An antibody Fv against bacterial redox-active disulfide protein 2

An arginine lies between the two closely spaced cysteines of bacterial redox-active disulfide protein 2, near the start of a helix. The surface around it was the target for an antibody Fv, altered through candidates that were each compared with the template, the best design so far. The structures and binding effects described here, however plausible, were computed and not measured.

The target sequence: MEIRILGPGCPRCHEVEKRTINVLAQLSVAADVQKISDIKKIMEYSIIGTPGLVINGNVKCSGRIPSLEEIKRWIQEAVA

The starting Fv: VH: QVQLKESGPGLVAPSQSLSITCTVSGFSLLEYPINWVRQPPEKGLEWLGMIMEFGATKYNSALKSRLSITKDNSKSQVFLKMNSLQTDDTARYYCAMIYETDDLDYWGQGTLVTVSA VL: NIMMTQSPSSLAVSAGEKVTMSCKSSQSLTEEYDDIAFLAWYQQKPGQSPKLLIYWGSTRYSGVPDRFTGSGSGTDFTLTINSVQTEDLAVYYCHQDYRGITFGGGTKLEIK

The predicted pose of the binder on its target:
């Protein structure tokens, strides 16, 4: 499972990373989590704004902080 | 420290255009979107539109034909233009941002614009 | 668009009293299996800019006193001030960003 957190290092981007790591630990799911801070690379994902959460190449969230429950649902869907 | 400050013309005649500048400090416009909100005297808040960190814009559909939001990232300035002003466009105009939540957690002081003959 | 209705339009209480005010949306601001609401509360004191109080329906913003509590789900939301202070004189607005961006009409709180 690949997870990409898109953002230039803002507080909201850090919060998304924290929530994602917490949910992965709660579910005992292994994933390659990387932050992408380069604005040119971020723009390649065609998101409307940051933070962005991408799971296996699919944009799940853009321009807001997802809830722990949303992240849990998206990770469980990606495992299934 | 995050700050936003609006500056505008104060008094404008009907049918003219409004230009308001939001000057920001403590952050980069490449990292945060900026929103515009207005408040007529003794009335509620009305969202006007936003400019995203990468330059895309969204507008209140009721006002879209009269609004333009642009920015100059290097000057830390966001610009609101509104055409064809009428007296009911009299309001305090705010810029506001989403910084650490998903909601407008930082606001400027607002600038009063009076549209009067 | 989602309509936001606040009630009452105004109320007056004595310092130390408990206050509740209502915000109702024309559509649900929660999704199935979601523990947050796309609903925020703002405080606007006389002559000041709005300030964020509550986001995600019930989460207090940084620096907001414990006396402010957001609750509710679906279409019905409440802001509660457990022990009103004189500095709480303000207009309170609810705000949704689930589909579009809409503010409620406000509830004016006065202190007797």
């Amino acid at each position: 499972m690949e997870i990409r957190i898109l953002g230039p290092g803002c507080p909201r981007c850090h919060e998304v990373e924290k929530r994602t790591i917490n949910v992965l630990a709660q579910l005992s799911v292994a994933a390659d989590v990387q932050k992408i801070s380069d604005i040119k690379k971020i723009m390649e994902y065609s998101i409307i704004g940051t933070p962005g959460l991408v799971i296996n190449g699919n944009v799940k969230c853009s321009g807001r902080i997802p809830s722990l429950e949303e992240i849990k649902r998206w990770i469980q869907e990606a495992v299934a | 420290q995050v700050q936003l400050k609006e500056s505008g013309p104060g008094l404008v005649a009907p049918s003219q255009s409004l230009s308001i500048t939001c000057t920001v400090s403590g952050f980069s416009l490449l990292e945060y979107p900026i929103n515009w909100v207005r408040q007529p005297p003794e009335k509620g808040l009305e969202w006007l539109g936003m400019i995203m960190e990468f330059g895309a814009t969204k507008y209140n559909s009721a006002l879209k034909s009269r609004l333009s939001i642009t920015k100059d990232n290097s000057k830390s300035q966001v610009f609101l233009k509104m055409n064809s002003l009428q007296t009911d466009d009299t309001a305090r105009y705010y810029c506001a941002m989403i910084y650490e939540t998903d909601d407008l957690d930082y606001w400027g002081q607002g600038t009063l614009v009076t549209v009067s003959a | 668009n989602i309509m936001m209705t606040q009630s009452p339009s105004s109320l007056a209480v004595s310092a130390g009293e408990k206050v509740t005010m209502s915000c109702k949306s024309s559509q649900s601001l929660t999704e199935e299996y979601d523990d947050i609401a796309f609903l925020a509360w703002y405080q606007q004191k006389p002559g000041q800019s709005p300030k964020l109080l509550i986001y995600w329906g019930s989460t207090r913003y940084s620096g907001v006193p414990d006396r402010f509590t957001g609750s509710g789900s679906g279409t019905d939301f409440t802001l509660t001030i457990n022990s009103v202070q004189t500095e709480d004189l303000a207009v309170y607005y609810c705000h949704q960003d689930y589909r579009g961006i809409t503010f409620g009409g406000g509830t004016k709180l006065e202190i007797k």

Numbering is sequential along each chain. Binder residues are marked heavy or light, and all others are the target's. At the start, Arg12 paired with heavy Asp102, the second heavy loop lay along Ile48 to Thr50, and the light chain faced Arg19, Arg64, Ile65 and Glu70.

In the second heavy loop, the swap of methionine 52 to phenylalanine strengthened predicted binding. Both side chains rested against Ile48, but heavy Phe54 now also reached Gly49. The rigid ring may have seated the loop better on this nonpolar patch. This candidate became the template.

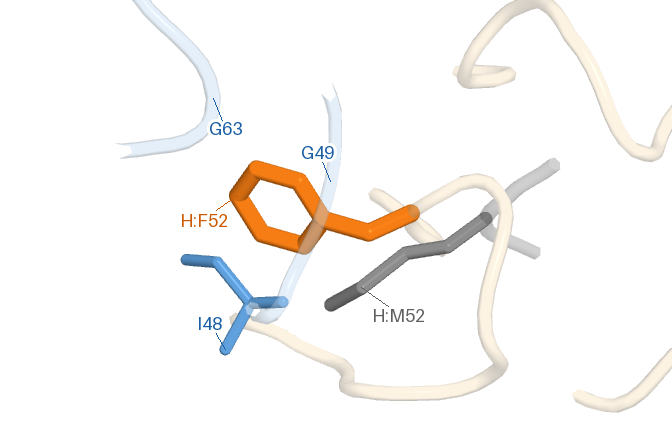
Heavy methionine 52 to phenylalanine, with the old side chain in gray, the new in orange, and target Ile48, Gly49 and Gly63 in blue. Dashes in these pictures mark polar contacts in a single prediction; the discussion ignores those that don't recur across predictions.

Taken together, heavy tyrosine 32 to asparagine, heavy phenylalanine 52 to glutamine and heavy aspartate 102 to glutamate were a large loss for predicted binding. The old residues had touched Cys10, Ile48 and Arg12, respectively. The candidate could not be placed reliably on the target, so no single swap could be blamed, and the template stood.

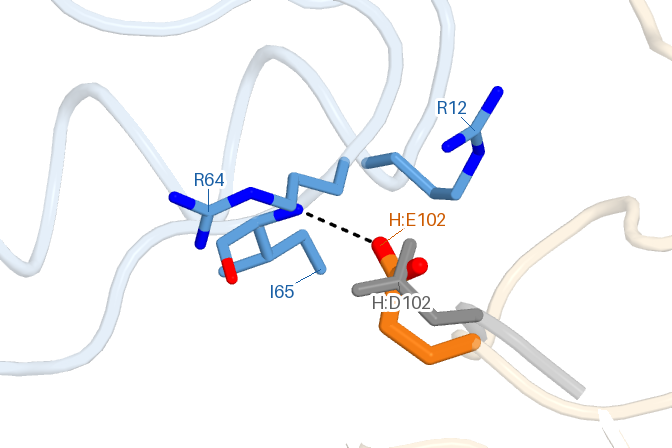
Heavy aspartate 102 to glutamate, with Arg12, Arg64 and Ile65.

When it came to heavy isoleucine 98 to glycine, in the third heavy loop, modelled binding got better. Isoleucine had pressed against Arg12, whereas glycine hardly met it, and heavy Phe54 lost a contact with Thr50. Lost contacts do not explain a gain, though the arginine or the loop may have benefited from extra room. The glycine was carried forward.

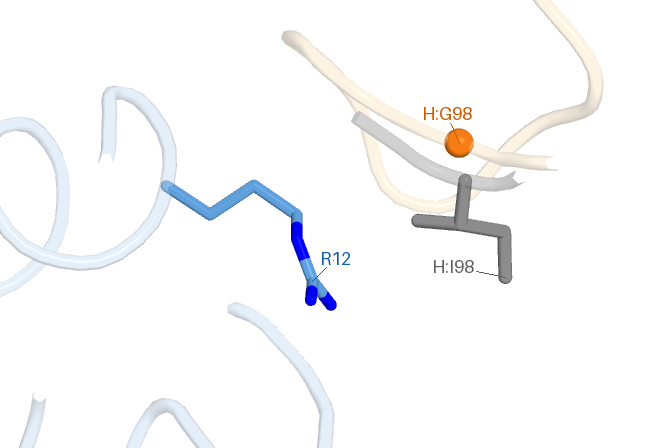
Heavy isoleucine 98 to glycine, beside Arg12.

The prediction for light tyrosine 33 to isoleucine, in the first light loop, was a large loss. Tyrosine had only grazed Glu69, while isoleucine settled against Arg19, Asn22 and Leu68. The Fv shifted, gaining contacts at Pro11 and Gly63 but drawing heavy Glu31 off Pro8 and heavy Tyr32 off Cys10. The new packing apparently came at the expense of the overall fit, and the swap was dropped.

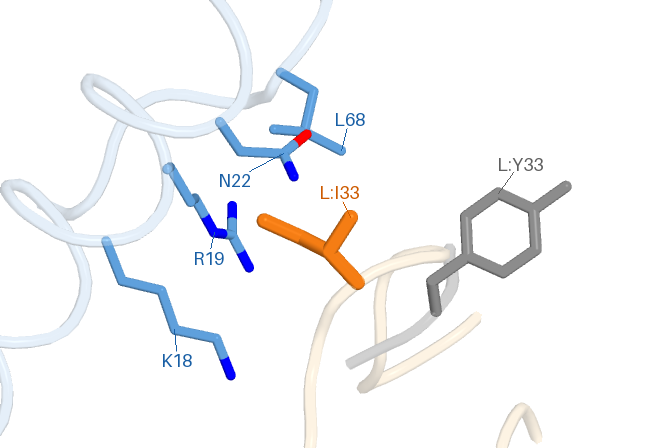
Light tyrosine 33 to isoleucine near Arg19, Asn22 and Leu68, with the old binder laid onto the new pose.

Back in the second heavy loop, glutamate 53 to tyrosine greatly weakened predicted binding. Glutamate had lain against Gly49 and hydrogen-bonded to the backbone and side chain of Thr50. Tyrosine gave no dependable pose, plausibly because a bulky phenol could not replace a carboxylate there. The template was unchanged.

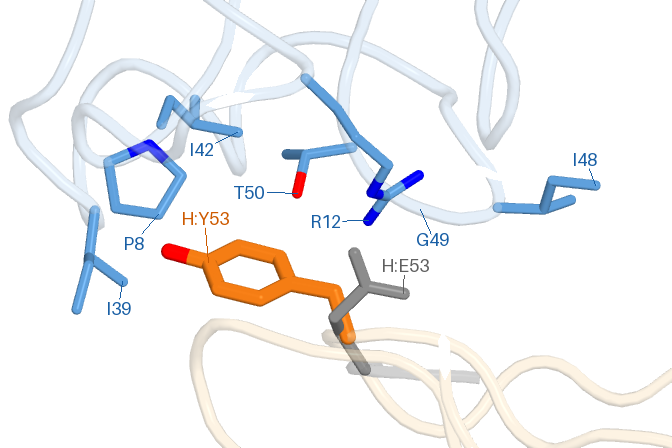
Heavy glutamate 53 to tyrosine, among target residues including Ile48, Gly49 and Thr50.

As modelled, light tryptophan 56 to leucine, in the second light loop, was a loss for binding. The broad indole had spanned Glu15, Arg19 and Ile65, whereas leucine merely brushed Arg19, and heavy Ala56 also left Ile48. Leucine seemed too small to cover this surface, and tryptophan stayed.

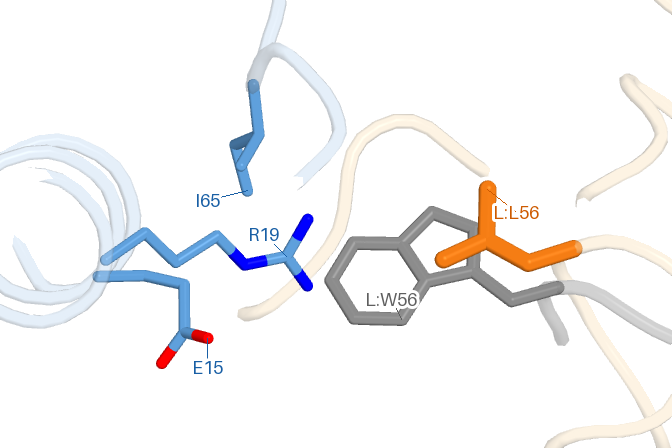
Light tryptophan 56 to leucine, with Glu15, Arg19 and Ile65.

With heavy phenylalanine 52 to leucine, predicted binding got worse. Leucine still met Ile48, but heavy Ala56 no longer did. Since phenylalanine outdid both methionine and leucine, its flat shape probably mattered beyond simple hydrophobicity. It remained in the template.

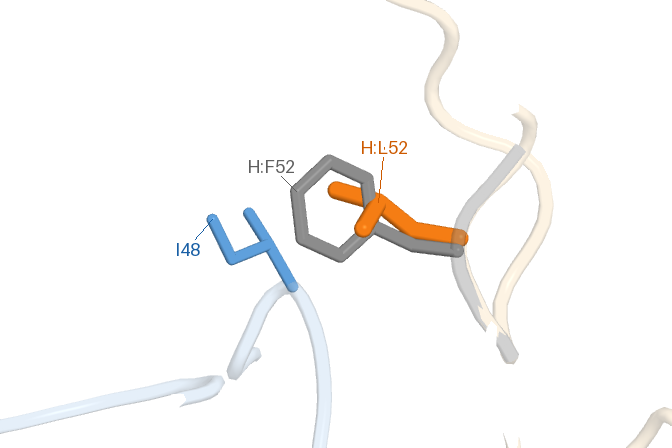
Heavy phenylalanine 52 to leucine, beside Ile48.

The computed result for heavy tyrosine 32 to glutamine, heavy glutamate 53 to aspartate and light isoleucine 36 to glutamate was a gain. Glutamine, in the first heavy loop, largely gave up the packing on Cys10. Aspartate kept the hydrogen bonds to Thr50 on a shorter, less flexible side chain. Light Glu36 stayed against Ser67 and added a salt bridge to Arg19, and elsewhere the backbone of heavy Gly98 gained a hydrogen bond to Arg12. The new charge pair was a plausible contributor, but no swap was tested alone. All three entered the template.

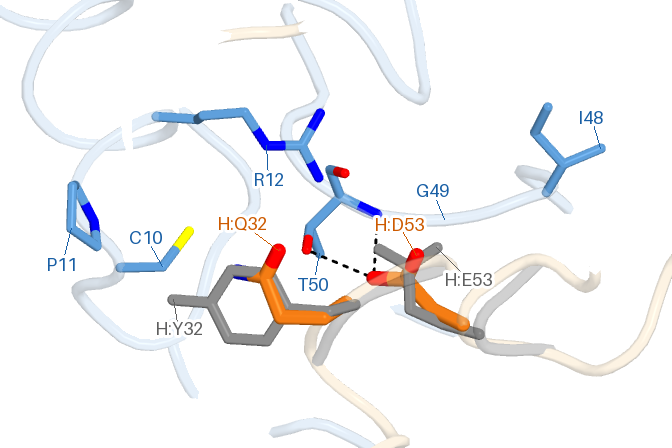
Heavy glutamate 53 to aspartate and heavy tyrosine 32 to glutamine, with Cys10, Arg12, Gly49 and Thr50.

Across both chains, heavy aspartate 53 to lysine, heavy phenylalanine 54 to tyrosine and light tyrosine 33 to phenylalanine sharply weakened predicted binding. No trustworthy pose emerged, and the candidate was discarded. Lysine cannot accept hydrogen bonds from Thr50 as aspartate can, and a hydroxyl might have suited the nonpolar Ile42, Met43 and Ile47 poorly, but the causes could not be separated.

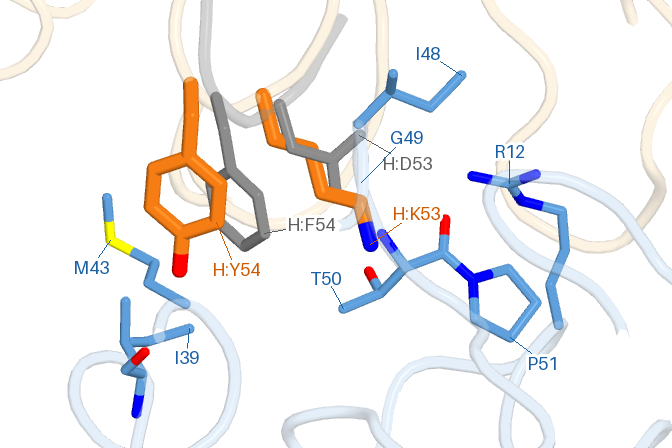
Heavy phenylalanine 54 to tyrosine and heavy aspartate 53 to lysine, laid onto the earlier pose, near Met43, Ile48 and Thr50.

On its own, heavy aspartate 102 to glutamate was a large loss for modelled binding. Glutamate preserved the salt bridge to Arg12, the packing against Arg64 and Ile65, and the hydrogen bond to the Ile65 backbone. However, heavy Gly98 lost its bond to Arg12, suggesting that one extra methylene disturbed the geometry around the arginine. Aspartate was retained.

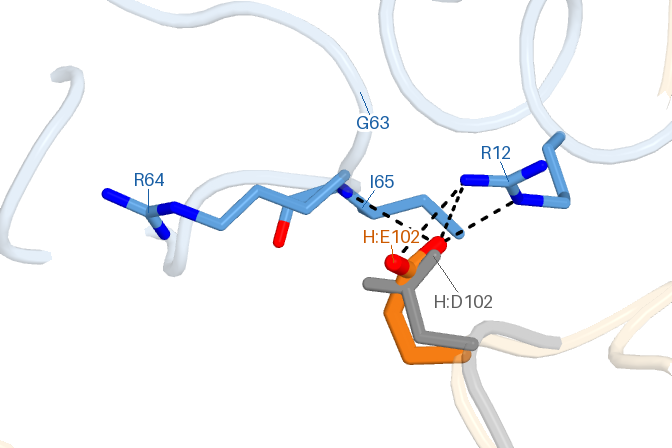
Heavy aspartate 102 to glutamate, with Arg12, Gly63, Arg64 and Ile65.

As for heavy glycine 98 to threonine, predicted binding got far worse. Glycine had offered its backbone to Arg12, while threonine left the Fv without a convincing placement. A branched side chain may have crowded the arginine, though the larger isoleucine had allowed a pose in earlier designs, so size was not the whole explanation. Glycine stayed.

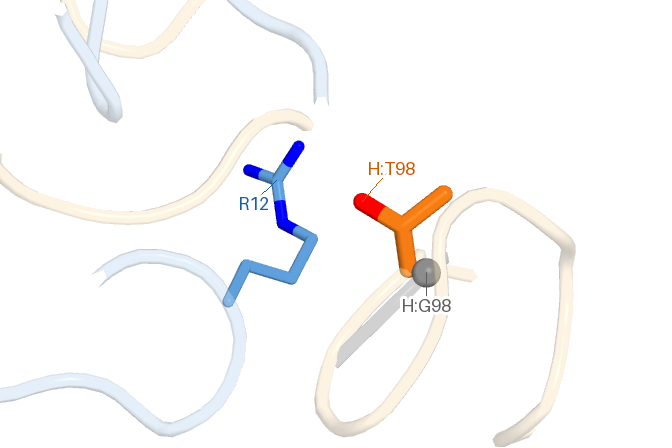
Heavy glycine 98 to threonine, laid onto the earlier pose, beside Arg12.

The prediction for heavy glutamate 100 to methionine was essentially no change. Both lay against Pro11, which suggested that this contact did not need a charge. A new hydrogen bond from light Glu36 to the Leu68 backbone brought no clear benefit, and the template stood.

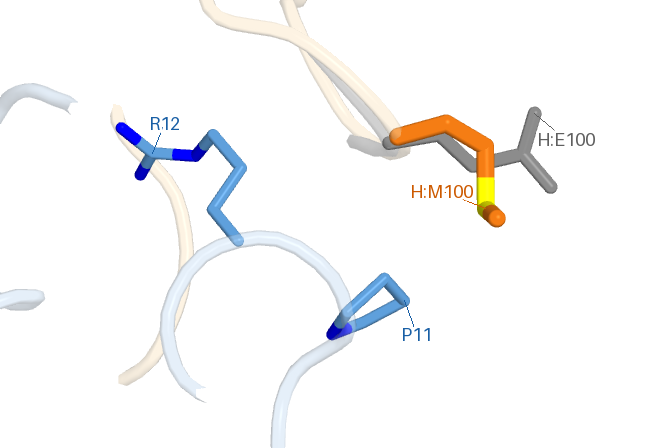
Heavy glutamate 100 to methionine, with Pro11 and Arg12.

Next along the third heavy loop, threonine 101 to isoleucine left predicted binding about as it was. Threonine had scarcely reached Arg12 or Ile65. Isoleucine leaned on Ile65, and new contacts appeared elsewhere at Arg12, Glu15 and Leu68. The contacts did not explain why no gain followed, and the swap was not kept.

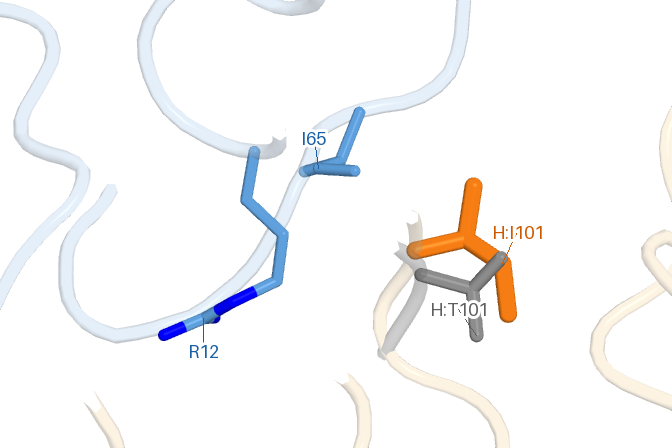
Heavy threonine 101 to isoleucine, with Arg12 and Ile65.

By computation, heavy aspartate 53 to phenylalanine was a large loss for binding. The ring lay against Gly49 and Thr50 but could not make aspartate's hydrogen bonds, and a new bond from heavy Gln32 to Arg12 did not compensate. Covering the polar groups of Thr50 without pairing them was probably costly. The template kept aspartate.

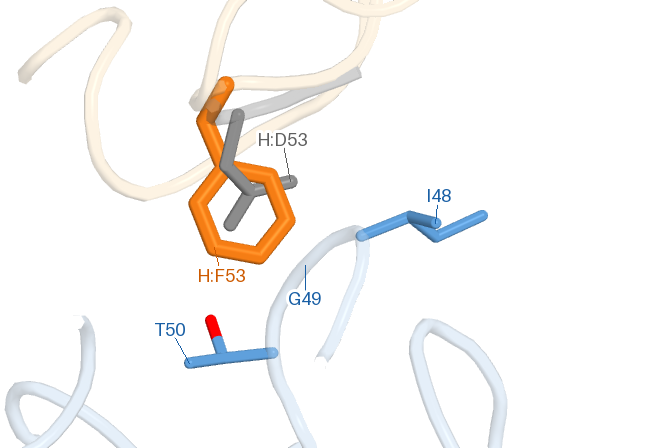
Heavy aspartate 53 to phenylalanine, with Ile48, Gly49 and Thr50.

With heavy leucine 30 to tyrosine, heavy glutamate 31 to methionine and heavy aspartate 102 to tyrosine, modelled binding got much worse. Heavy Leu30 had skimmed Ile39, and its replacement found no lasting partner. Heavy Met31 stayed on Pro8 and bonded to Arg12 through its backbone. Heavy Tyr102 still touched Arg64 and Ile65 but forfeited the salt bridge and the backbone hydrogen bond, a likely though unisolated cause. None was carried forward.

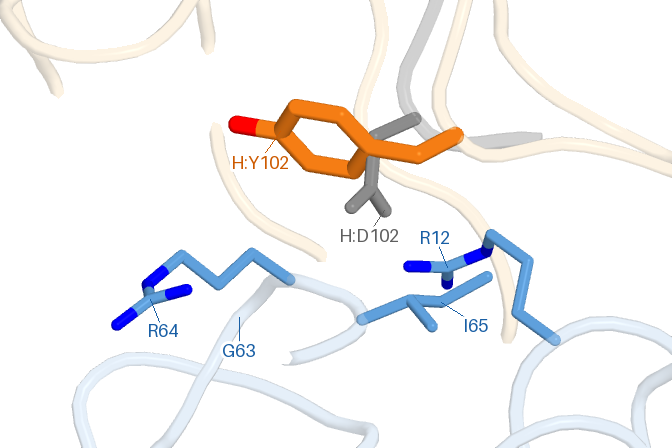
Heavy aspartate 102 to tyrosine, with Arg12, Gly63, Arg64 and Ile65.

The computed result for heavy phenylalanine 54 to isoleucine, heavy alanine 56 to lysine and light aspartate 34 to glutamate was little change. Heavy Ile54 kept most of the nonpolar contacts but lost Ile42 and a backbone hydrogen bond with Ile48. Heavy Lys56 stayed on Ile48 and added a bond to the Ile47 backbone, while light Glu34 held Ser67 and Glu69 and escaped the like charge of Glu70. Gains and losses may have cancelled, and the template stood.

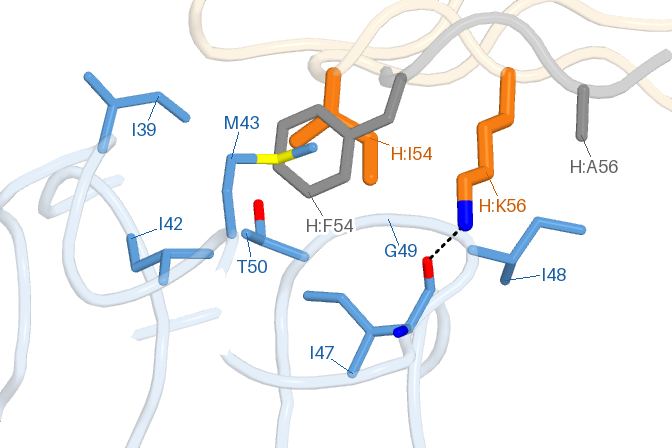
Heavy phenylalanine 54 to isoleucine and heavy alanine 56 to lysine, near Ile42, Met43, Ile47 and Ile48.

The best design was therefore the eighth candidate, carrying heavy Gln32, heavy Phe52, heavy Asp53, heavy Gly98 and light Glu36. It was predicted to bind far better than the starting Fv, with a confidently modelled interface.

Its sequence: VH: QVQLKESGPGLVAPSQSLSITCTVSGFSLLEQPINWVRQPPEKGLEWLGMIFDFGATKYNSALKSRLSITKDNSKSQVFLKMNSLQTDDTARYYCAMGYETDDLDYWGQGTLVTVSA VL: NIMMTQSPSSLAVSAGEKVTMSCKSSQSLTEEYDDEAFLAWYQQKPGQSPKLLIYWGSTRYSGVPDRFTGSGSGTDFTLTINSVQTEDLAVYYCHQDYRGITFGGGTKLEIK

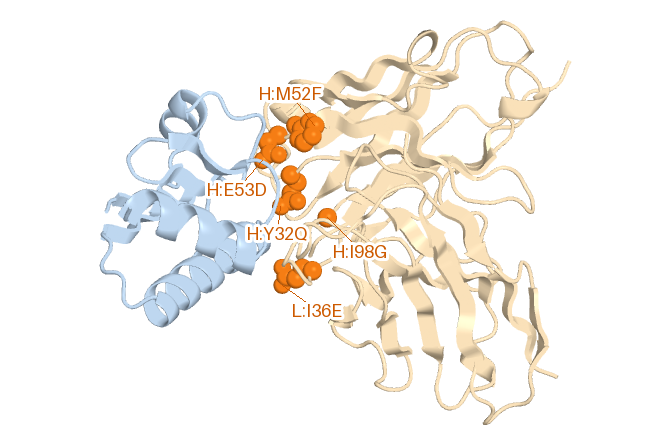
The whole final complex, with the target in pale blue, the binder in pale orange and the side chains that differ from the start as orange spheres.

Against this target, the predictions favored short carboxylates at the polar anchors, with heavy Asp102 holding Arg12 and the Ile65 backbone and heavy Asp53 holding Thr50, where glutamate also served. They favored glycine at heavy 98 beside Arg12, phenylalanine at heavy 52 on Ile48, and tryptophan at light 56 across Arg19 and Ile65. A nonpolar residue at heavy 54 and an acid at light 36 facing Arg19 suited the site, though neither was tested alone, and heavy 100 and 101 tolerated hydrophobic replacements. The predictions went against lengthening the acid at heavy 102, a ring at heavy 53, branched side chains at heavy 98, leucine at heavy 52 or light 56, and isoleucine at light 33, whose added packing came with a shift of the whole Fv.